Mutating a nanobody against UPF0235 protein GYB68_03805

The target is UPF0235 protein GYB68_03805 from Chloroflexota bacterium, and the binder is a nanobody. Residues in both are numbered sequentially along the chains shown here.

Target sequence: MRNYDDFNITDARQGAALTVKIVPKANKNEIVGIQTDGALKIRLMAPPVEGQANEELIKFLAAFFEVKPEDIEIVAGVDSRKKLVSIMNVQASEIEKRLKDLVPQDLSPQDDEGESE

Starting nanobody: QVQLVESGGGSVQAGGSLRLSCVASGDISSDATFGWFRQAPGKEREGVAALAPSVGVPYYADSVKGRFTVSLDNAKNTVYLQMNSLKPEDTALYYCAARDSPGGKYADPDEYDYWGQGTQVTVSA

Folding the sequences together gives this model.
Amino acid sequence: MRNYDDFNITDARQGAALTVKIVPKANKNEIVGIQTDGALKIRLMAPPVEGQANEELIKFLAAFFEVKPEDIEIVAGVDSRKKLVSIMNVQASEIEKRLKDLVPQDLSPQDDEGESE
Amino acid sequence: QVQLVESGGGSVQAGGSLRLSCVASGDISSDATFGWFRQAPGKEREGVAALAPSVGVPYYADSVKGRFTVSLDNAKNTVYLQMNSLKPEDTALYYCAARDSPGGKYADPDEYDYWGQGTQVTVSA
């Protein structure tokens, strides 16, 4: 049984898999947290237009985990807000470590989108 | 095919501030990542800050966190590095770098395809 501190991440030989839940047309790209079902809730700026959210998800995760977009694949749920994502060239332990730095998302004073302030 | 031109370097006393500018021109992707690097004499080039504007994820080295801020002016295709509370150890040649992808290792110079000529920052005690 996994609790909210144990992200639903599956080890693979050269990567990890994780379940995400997408909220499109947001004001900024951000990882909100873990849902009760273990899925990683992600807000994306892309509109809910076929394919655009998927493309932006890949780019966002690549930037967040410091891997290349080619290392990321949506392996299930392509047309669904709930998706299974494979990330190569990163270990599950590294993903878990990076995600722990997101606890909690109670109130970032302002987003970093287009930061020029 | 992409050109990067830094400016804004100079000499300041410790505790001072400088703002570096990097004007990007050419066929740069909207998904590009911009990085600031620095190299002191006899040292390896090190990543200082980076920004992937399309996805909004900034990076800062621990040595500059809280003192330096990276930002982008989309209208001018200009990346800024605001450097506050400067210390003598910040003395270095500062480079702007870019790549056409939002991912990869932000602080790894081998991950960047385009480089400026650099601008000197000198911080005196």

Every structure and every outcome below comes from a computer model's scoring of the interface, not from a lab measurement.

Round 1 makes two mutations together, V55I in CDR2 and G104K in CDR3. What the pair does to binding, relative to the current lead, is predicted to be a reduction, so the starting design remains the lead. There, the binder's V55 rests against the target's K59 and F60, while G104 shares a backbone-to-backbone hydrogen bond with V67. The model can't place either new side chain with confidence. Lysine is the bigger change, putting a long charged chain where glycine has none, but this round can't say which mutation does the harm.

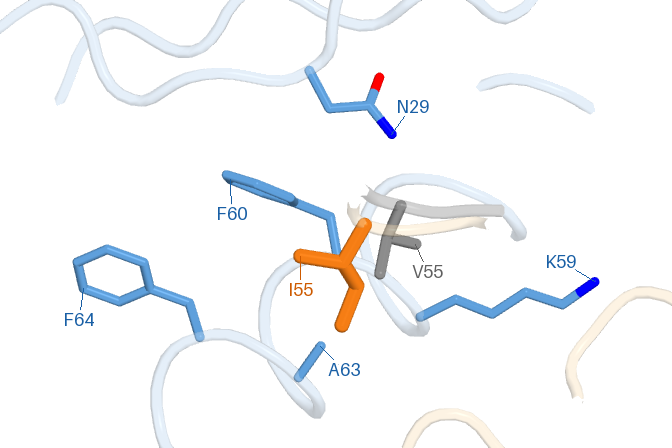
V55I, with the old side chain in gray, the new one in orange and the target's residues, including K59, F60 and F64, in blue; the variant is laid onto the earlier design's pose. Here and below, any dashes link polar atoms that lie close in one sampled model; only those that persist from model to model count as bonds in the text.

Round 2 tries G103L, one position earlier in CDR3. There is reason to expect that this mutation makes binding to the target weaker, and the current lead is unchanged. G103 makes only glancing contact with the target's A62, A63, V67 and P69, and the modelled position of L103 isn't reliable. Leucine is greasy, which ought to suit neighbors like these, so the likelier problem is bulk: glycine may be there because there is little room for anything larger.

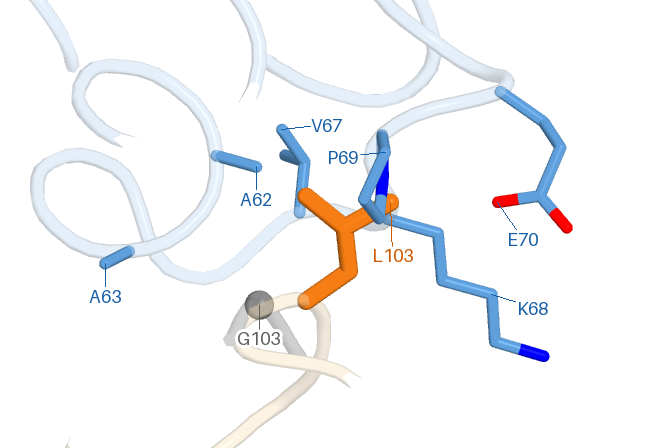
G103L beside the target's A62, A63, V67 and P69, laid onto the earlier design's pose.

Round 3 pairs G56D with V57A, neighbors in CDR2. Here's my read on the pair: probably a loss in affinity, going by the prediction, so neither is carried forward. G56 has no lasting contact with the target, whereas V57 sits against the ring of F60. No trustworthy placement emerges for D56 or A57. Alanine offers less greasy surface to F60 than valine does, which may be part of the cost, but the new aspartate arrives at the same time and the two effects can't be separated.

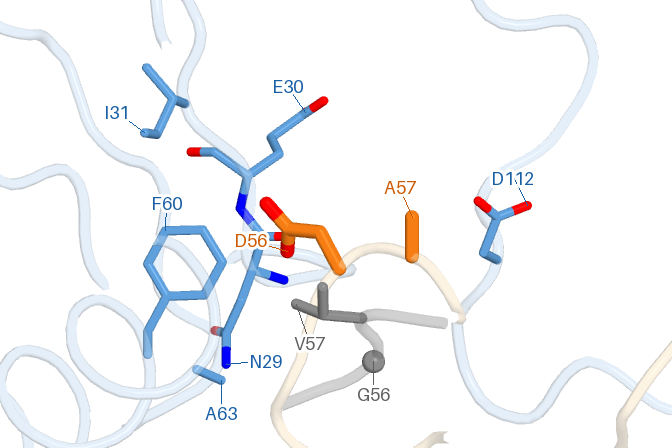
V57A and G56D near the target's N29, F60, A63 and D112, laid onto the earlier design's pose.

Round 4 changes K105Y in CDR3. What this mutation does to binding, relative to the current lead, is reduce it, according to the model, and the lead stays put. K105 only grazes the target's E66, and the model is unsure where Y105 goes. Lysine is positive and E66 is negative, so even a loose approach may bring some favorable attraction. Tyrosine carries no charge to offer in return, and that is a plausible reason for the drop.

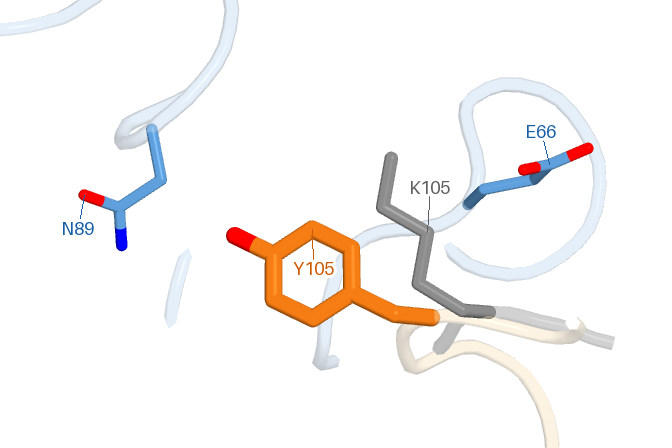
K105Y, shown with the target's E66 and N89.

Round 5 takes G104K on its own. There is reason to expect that it makes binding to the target weaker, as the prediction is again below the current lead, which is kept. This helps with round 1: G104K is harmful by itself, though the effect of V55I remains unknown. G104's bond to V67 runs between backbones, so lysine doesn't remove the groups needed for it. The trouble more likely comes from adding a long side chain at this spot, although K104 has no dependable modelled position to confirm that.

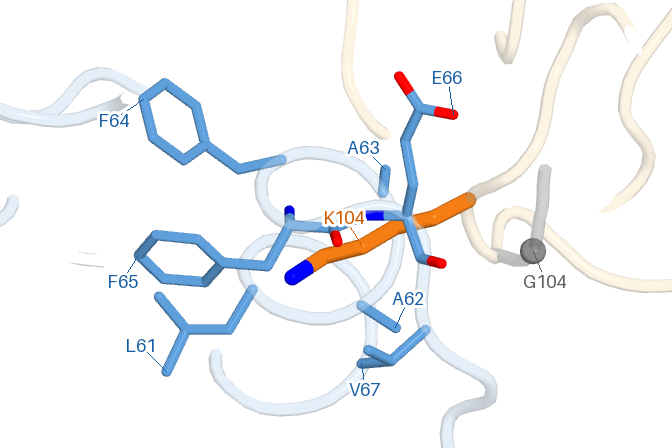
G104K near the target's A63, E66 and V67, laid onto the earlier design's pose.

Round 6 returns to position 103 with G103R. Here's my read on this one: probably a loss in affinity, since the computed result is worse than the current lead, and G103 is retained. The glycine brushes past A62, A63, V67 and P69 on the target, and the arginine can't be placed with confidence. Leucine and arginine differ greatly in polarity but share one feature, size. That both are predicted to weaken binding fits the idea of a tight space at this position.

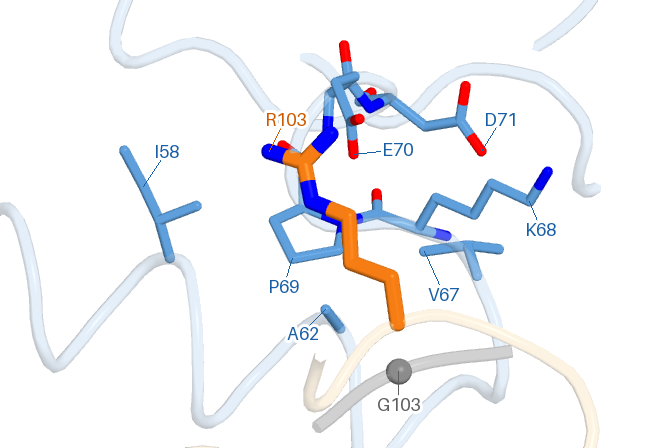
G103R among the target's A62, V67, K68 and P69, laid onto the earlier design's pose.

Round 7 puts arginine at the next position, G104R. What it does to binding, relative to the current lead, is another predicted reduction, so the lead doesn't change. G104 faces V67 through that backbone-to-backbone hydrogen bond, and R104 ends up without a clear modelled location. Like lysine, arginine is long and positively charged, and the simplest inference is that position 104 has trouble accommodating such a side chain so close to the target.

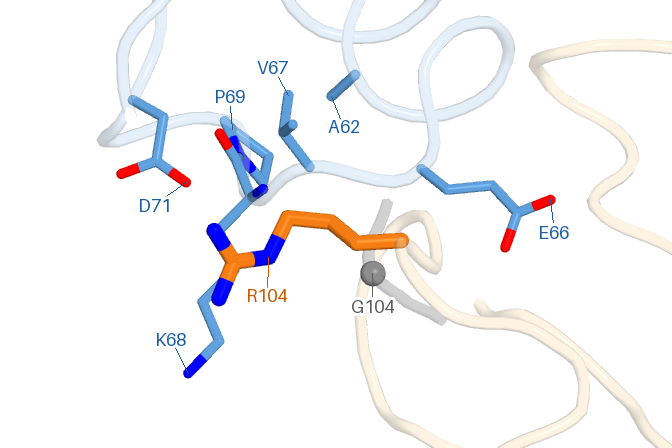
G104R near the target's E66, V67, K68 and P69, laid onto the earlier design's pose.

Round 8 combines G104A and Y106L, both in CDR3. There is reason to expect that the pair makes binding to the target weaker, and the current lead holds its place in the predictions. Y106 is a busy residue: its side chain hydrogen-bonds to the backbone of A63 and packs against A63 and E66, while its own backbone hydrogen-bonds to E66. Neither A104 nor L106 gets a settled position. Leucine has no polar group with which to replace the side-chain hydrogen bond, a likely cost, but G104A may contribute too.

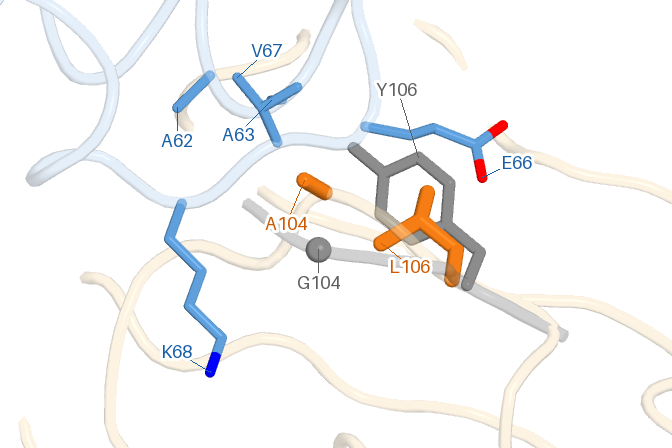
G104A and Y106L facing the target's A63, E66 and V67, laid onto the earlier design's pose.

Round 9 tests P58R in CDR2. Here's my read on it: probably a gain in affinity, as the model ranks it above the current lead, and P58R becomes part of the new one. The contacts do little to explain why. Neither P58 nor R58 holds a steady contact with the target. The one recorded gain is next door, where V57 now also packs against F64. Whether that accounts for the improvement isn't clear.

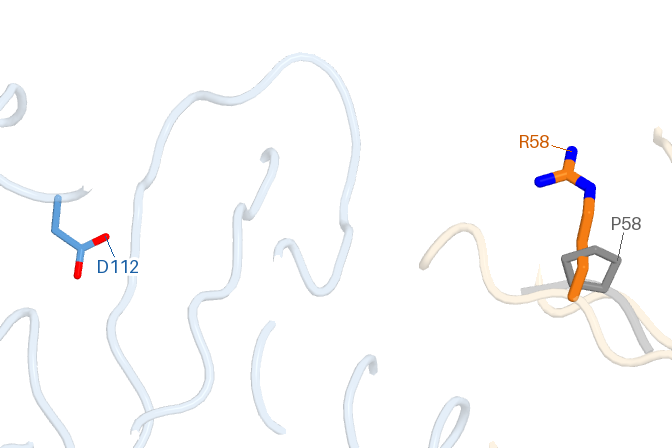
P58R, shown with the target's D112.

Round 10 adds A52L in CDR2 and G104T in CDR3. What these two do to binding, relative to the current lead, is reduce it by a wide margin in the prediction, and both are dropped. A52 lightly touches the target's A63, and G104 keeps its backbone bond with V67. No confident placement is available for L52 or T104. Both mutations enlarge a very small residue close to the target, so crowding is a fair suspicion, but the blame can't be divided between them.

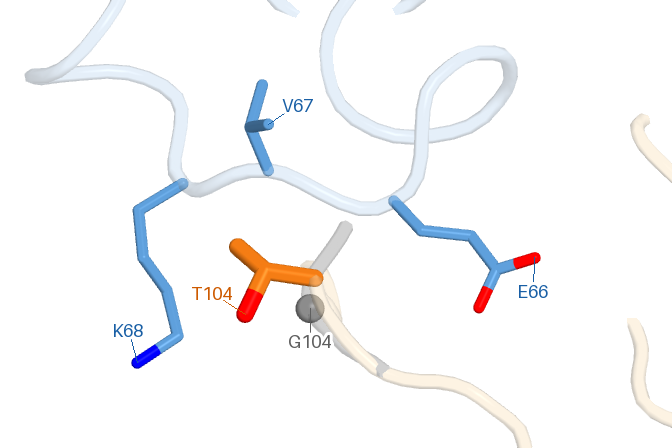
G104T beside the target's E66, V67 and K68, laid onto the earlier design's pose.

Round 11 swaps V57R in CDR2. There is reason to expect that this makes binding to the target much weaker, and the current lead, with its valine, is kept. In that lead V57 nestles against F60, A63 and F64, a greasy stretch of the target. R57 has no reliable modelled pose. The probable reason is a mismatch in character: valine is compact and water-avoiding, while arginine is long, charged and poorly suited to being pressed against such a surface.

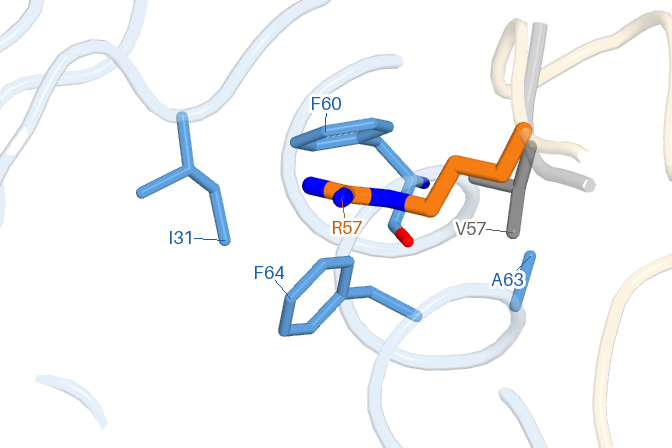
V57R near the target's F60, A63 and F64, laid onto the earlier design's pose.

Round 12 repeats G104R, this time on the lead that carries P58R. Here's my read on it: probably a large loss in affinity, by the model's reckoning, so G104 stays. The glycine still pairs with V67 backbone to backbone, and the arginine's position is still uncertain. The changed background hasn't made the mutation any more acceptable. A bulky, charged side chain at 104 remains the most likely source of the problem.

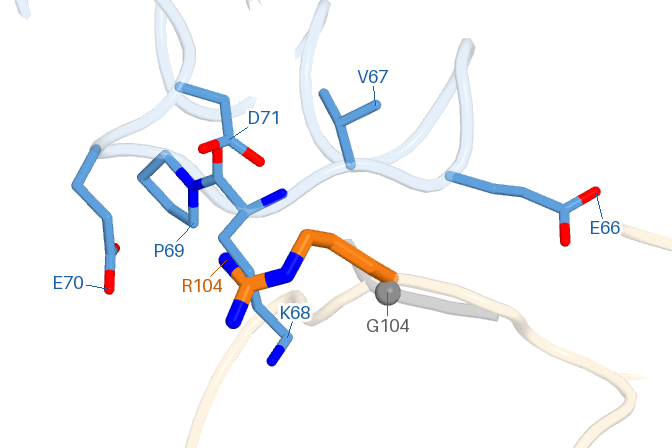
G104R among the target's E66, V67, K68 and D71, laid onto the earlier design's pose.

Round 13 makes K105P in CDR3. What it does to binding, relative to the current lead, is predicted to be a severe reduction, and K105 is kept. As before, the lysine makes just a light contact with E66, and P105 can't be positioned with confidence. Proline, like tyrosine in round 4, takes away the positive charge facing that glutamate. Such a slight contact may not explain so large a drop by itself.

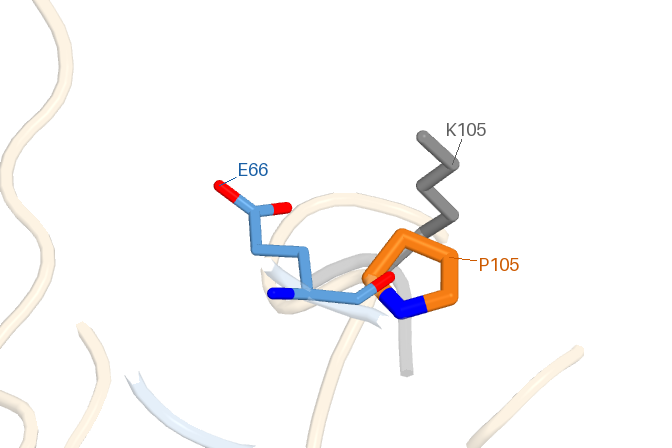
K105P with the target's E66, laid onto the earlier design's pose.

Round 14 brings in P102V and K105R, both in CDR3. There is reason to expect that together they make binding to the target stronger, and the predicted improvement makes this the new lead. V102 keeps the packing that P102 had on K59 and P69. R105 still skims E66 and now reaches E94 lightly as well, while V57 gives up its contact with F64. Both mutations preserve the character of the original residue, greasy at 102 and positive at 105, which may be why they are tolerated. Which one brings the gain is unresolved.

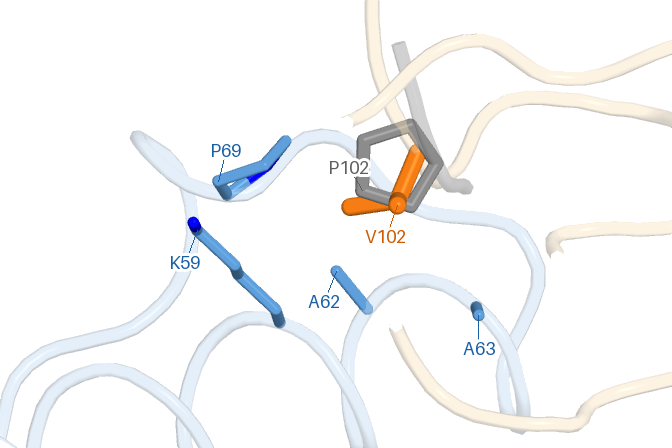
P102V, shown with the target's K59, A62, A63 and P69.

Round 15 is Y59H in CDR2. Here's my read on it: probably a gain in affinity, with the prediction ahead of the current lead, so H59 is carried forward. Y59 only skimmed E66. H59's side chain hydrogen-bonds to the backbone of A63 and packs against F64 and E66. There is a price: Y106 loses its side-chain hydrogen bond to A63 and its packing there, and V102 lets go of P69. Histidine's ring can both pack and hydrogen-bond, and its new contacts plausibly outweigh those losses.

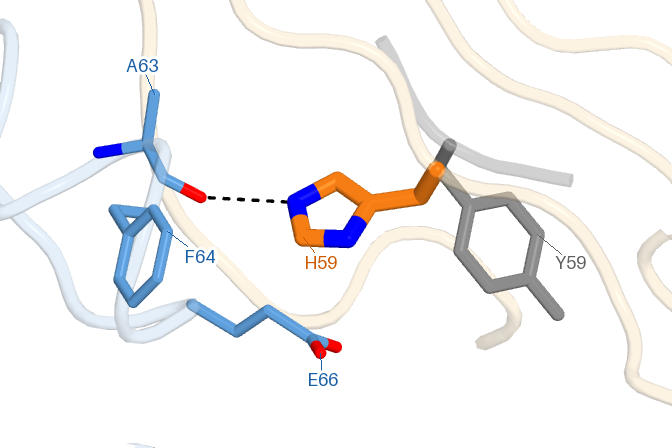
Y59H facing the target's A63, F64 and E66.

Round 16 tries D31Y in CDR1. What it does to binding, relative to the current lead, is weaken it heavily, the model predicts, and D31 remains. That aspartate packs against the target's K59 and forms a salt bridge with it. Y31 has no well-defined placement. Tyrosine is neutral, so it can't replace the attraction between opposite charges, and losing that is the most straightforward explanation.

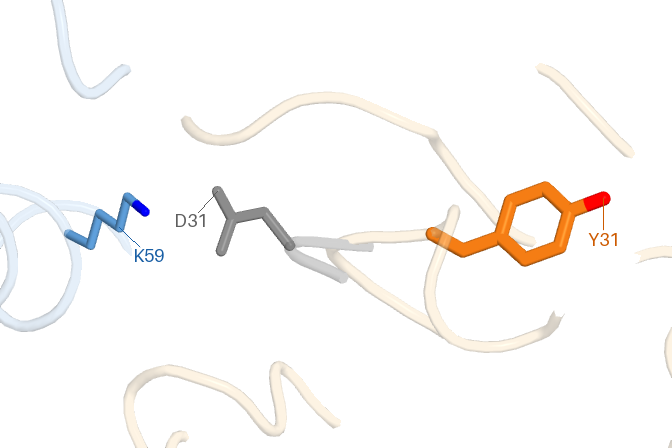
D31Y with the target's K59, laid onto the earlier design's pose.

Round 17 makes E111A in CDR3. There is reason to expect that it makes binding to the target far weaker, so the lead keeps its glutamate. E111 forms a salt bridge with the target's K68. A111 isn't confidently placed, but alanine's short, uncharged side chain can't form that bridge, which probably accounts for much of the predicted loss.

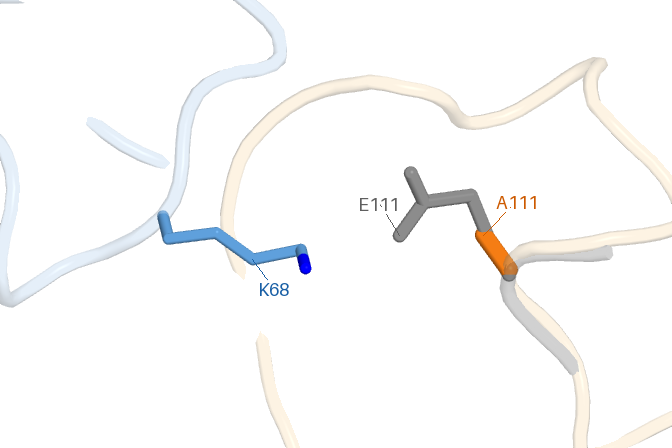
E111A with the target's K68, laid onto the earlier design's pose.

That was the last round. The best design overall is the lead from round 15, which carries P58R, P102V, K105R and Y59H. It is predicted to bind far better than the starting nanobody, though the model is only moderately confident in its interface.

Final nanobody: QVQLVESGGGSVQAGGSLRLSCVASGDISSDATFGWFRQAPGKEREGVAALAPSVGVRHYADSVKGRFTVSLDNAKNTVYLQMNSLKPEDTALYYCAARDSVGGRYADPDEYDYWGQGTQVTVSA

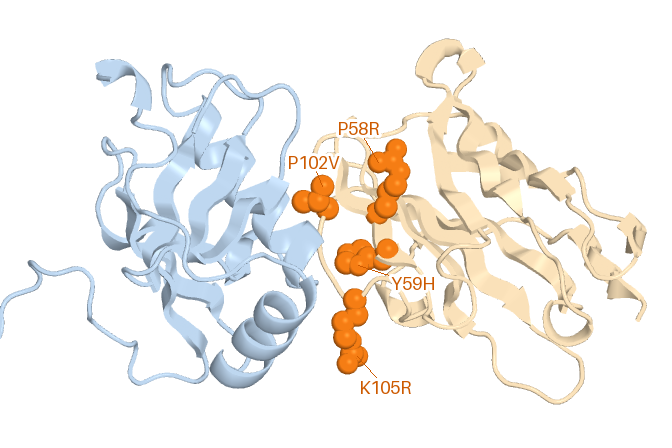
The whole final complex, with the target in pale blue, the binder in pale orange, and the side chains that differ from the start as orange spheres.

So what does this target want from a binder? The predictions favor acids opposite its two lysines: D31 for K59 and E111 for K68. Replacing either with a neutral residue is predicted to be very costly. Around F60 and A63 they favor a compact, greasy residue at 57, and arginine there looks like a poor choice. V55 also packs in this area, but V55I was never tested alone.

At 59, histidine is favored for its contacts with A63, F64 and E66. At 105, a positive residue facing E66 looks best, since tyrosine and proline both score worse; arginine is at least compatible with a gain. Position 102 accepts valine in place of proline, with the same caveat that those two changes came together. Y106 still contacts E66 and seems worth keeping, though leucine was tried there only alongside G104A. R58 is favored too, for reasons the contacts don't reveal.

Finally, leave the glycines at 103 and 104 alone. Leucine and arginine at 103, and lysine and arginine at 104, are all predicted to weaken binding. Alanine and threonine at 104 appeared only in losing pairs, as did leucine at 52, so the case against those is less certain.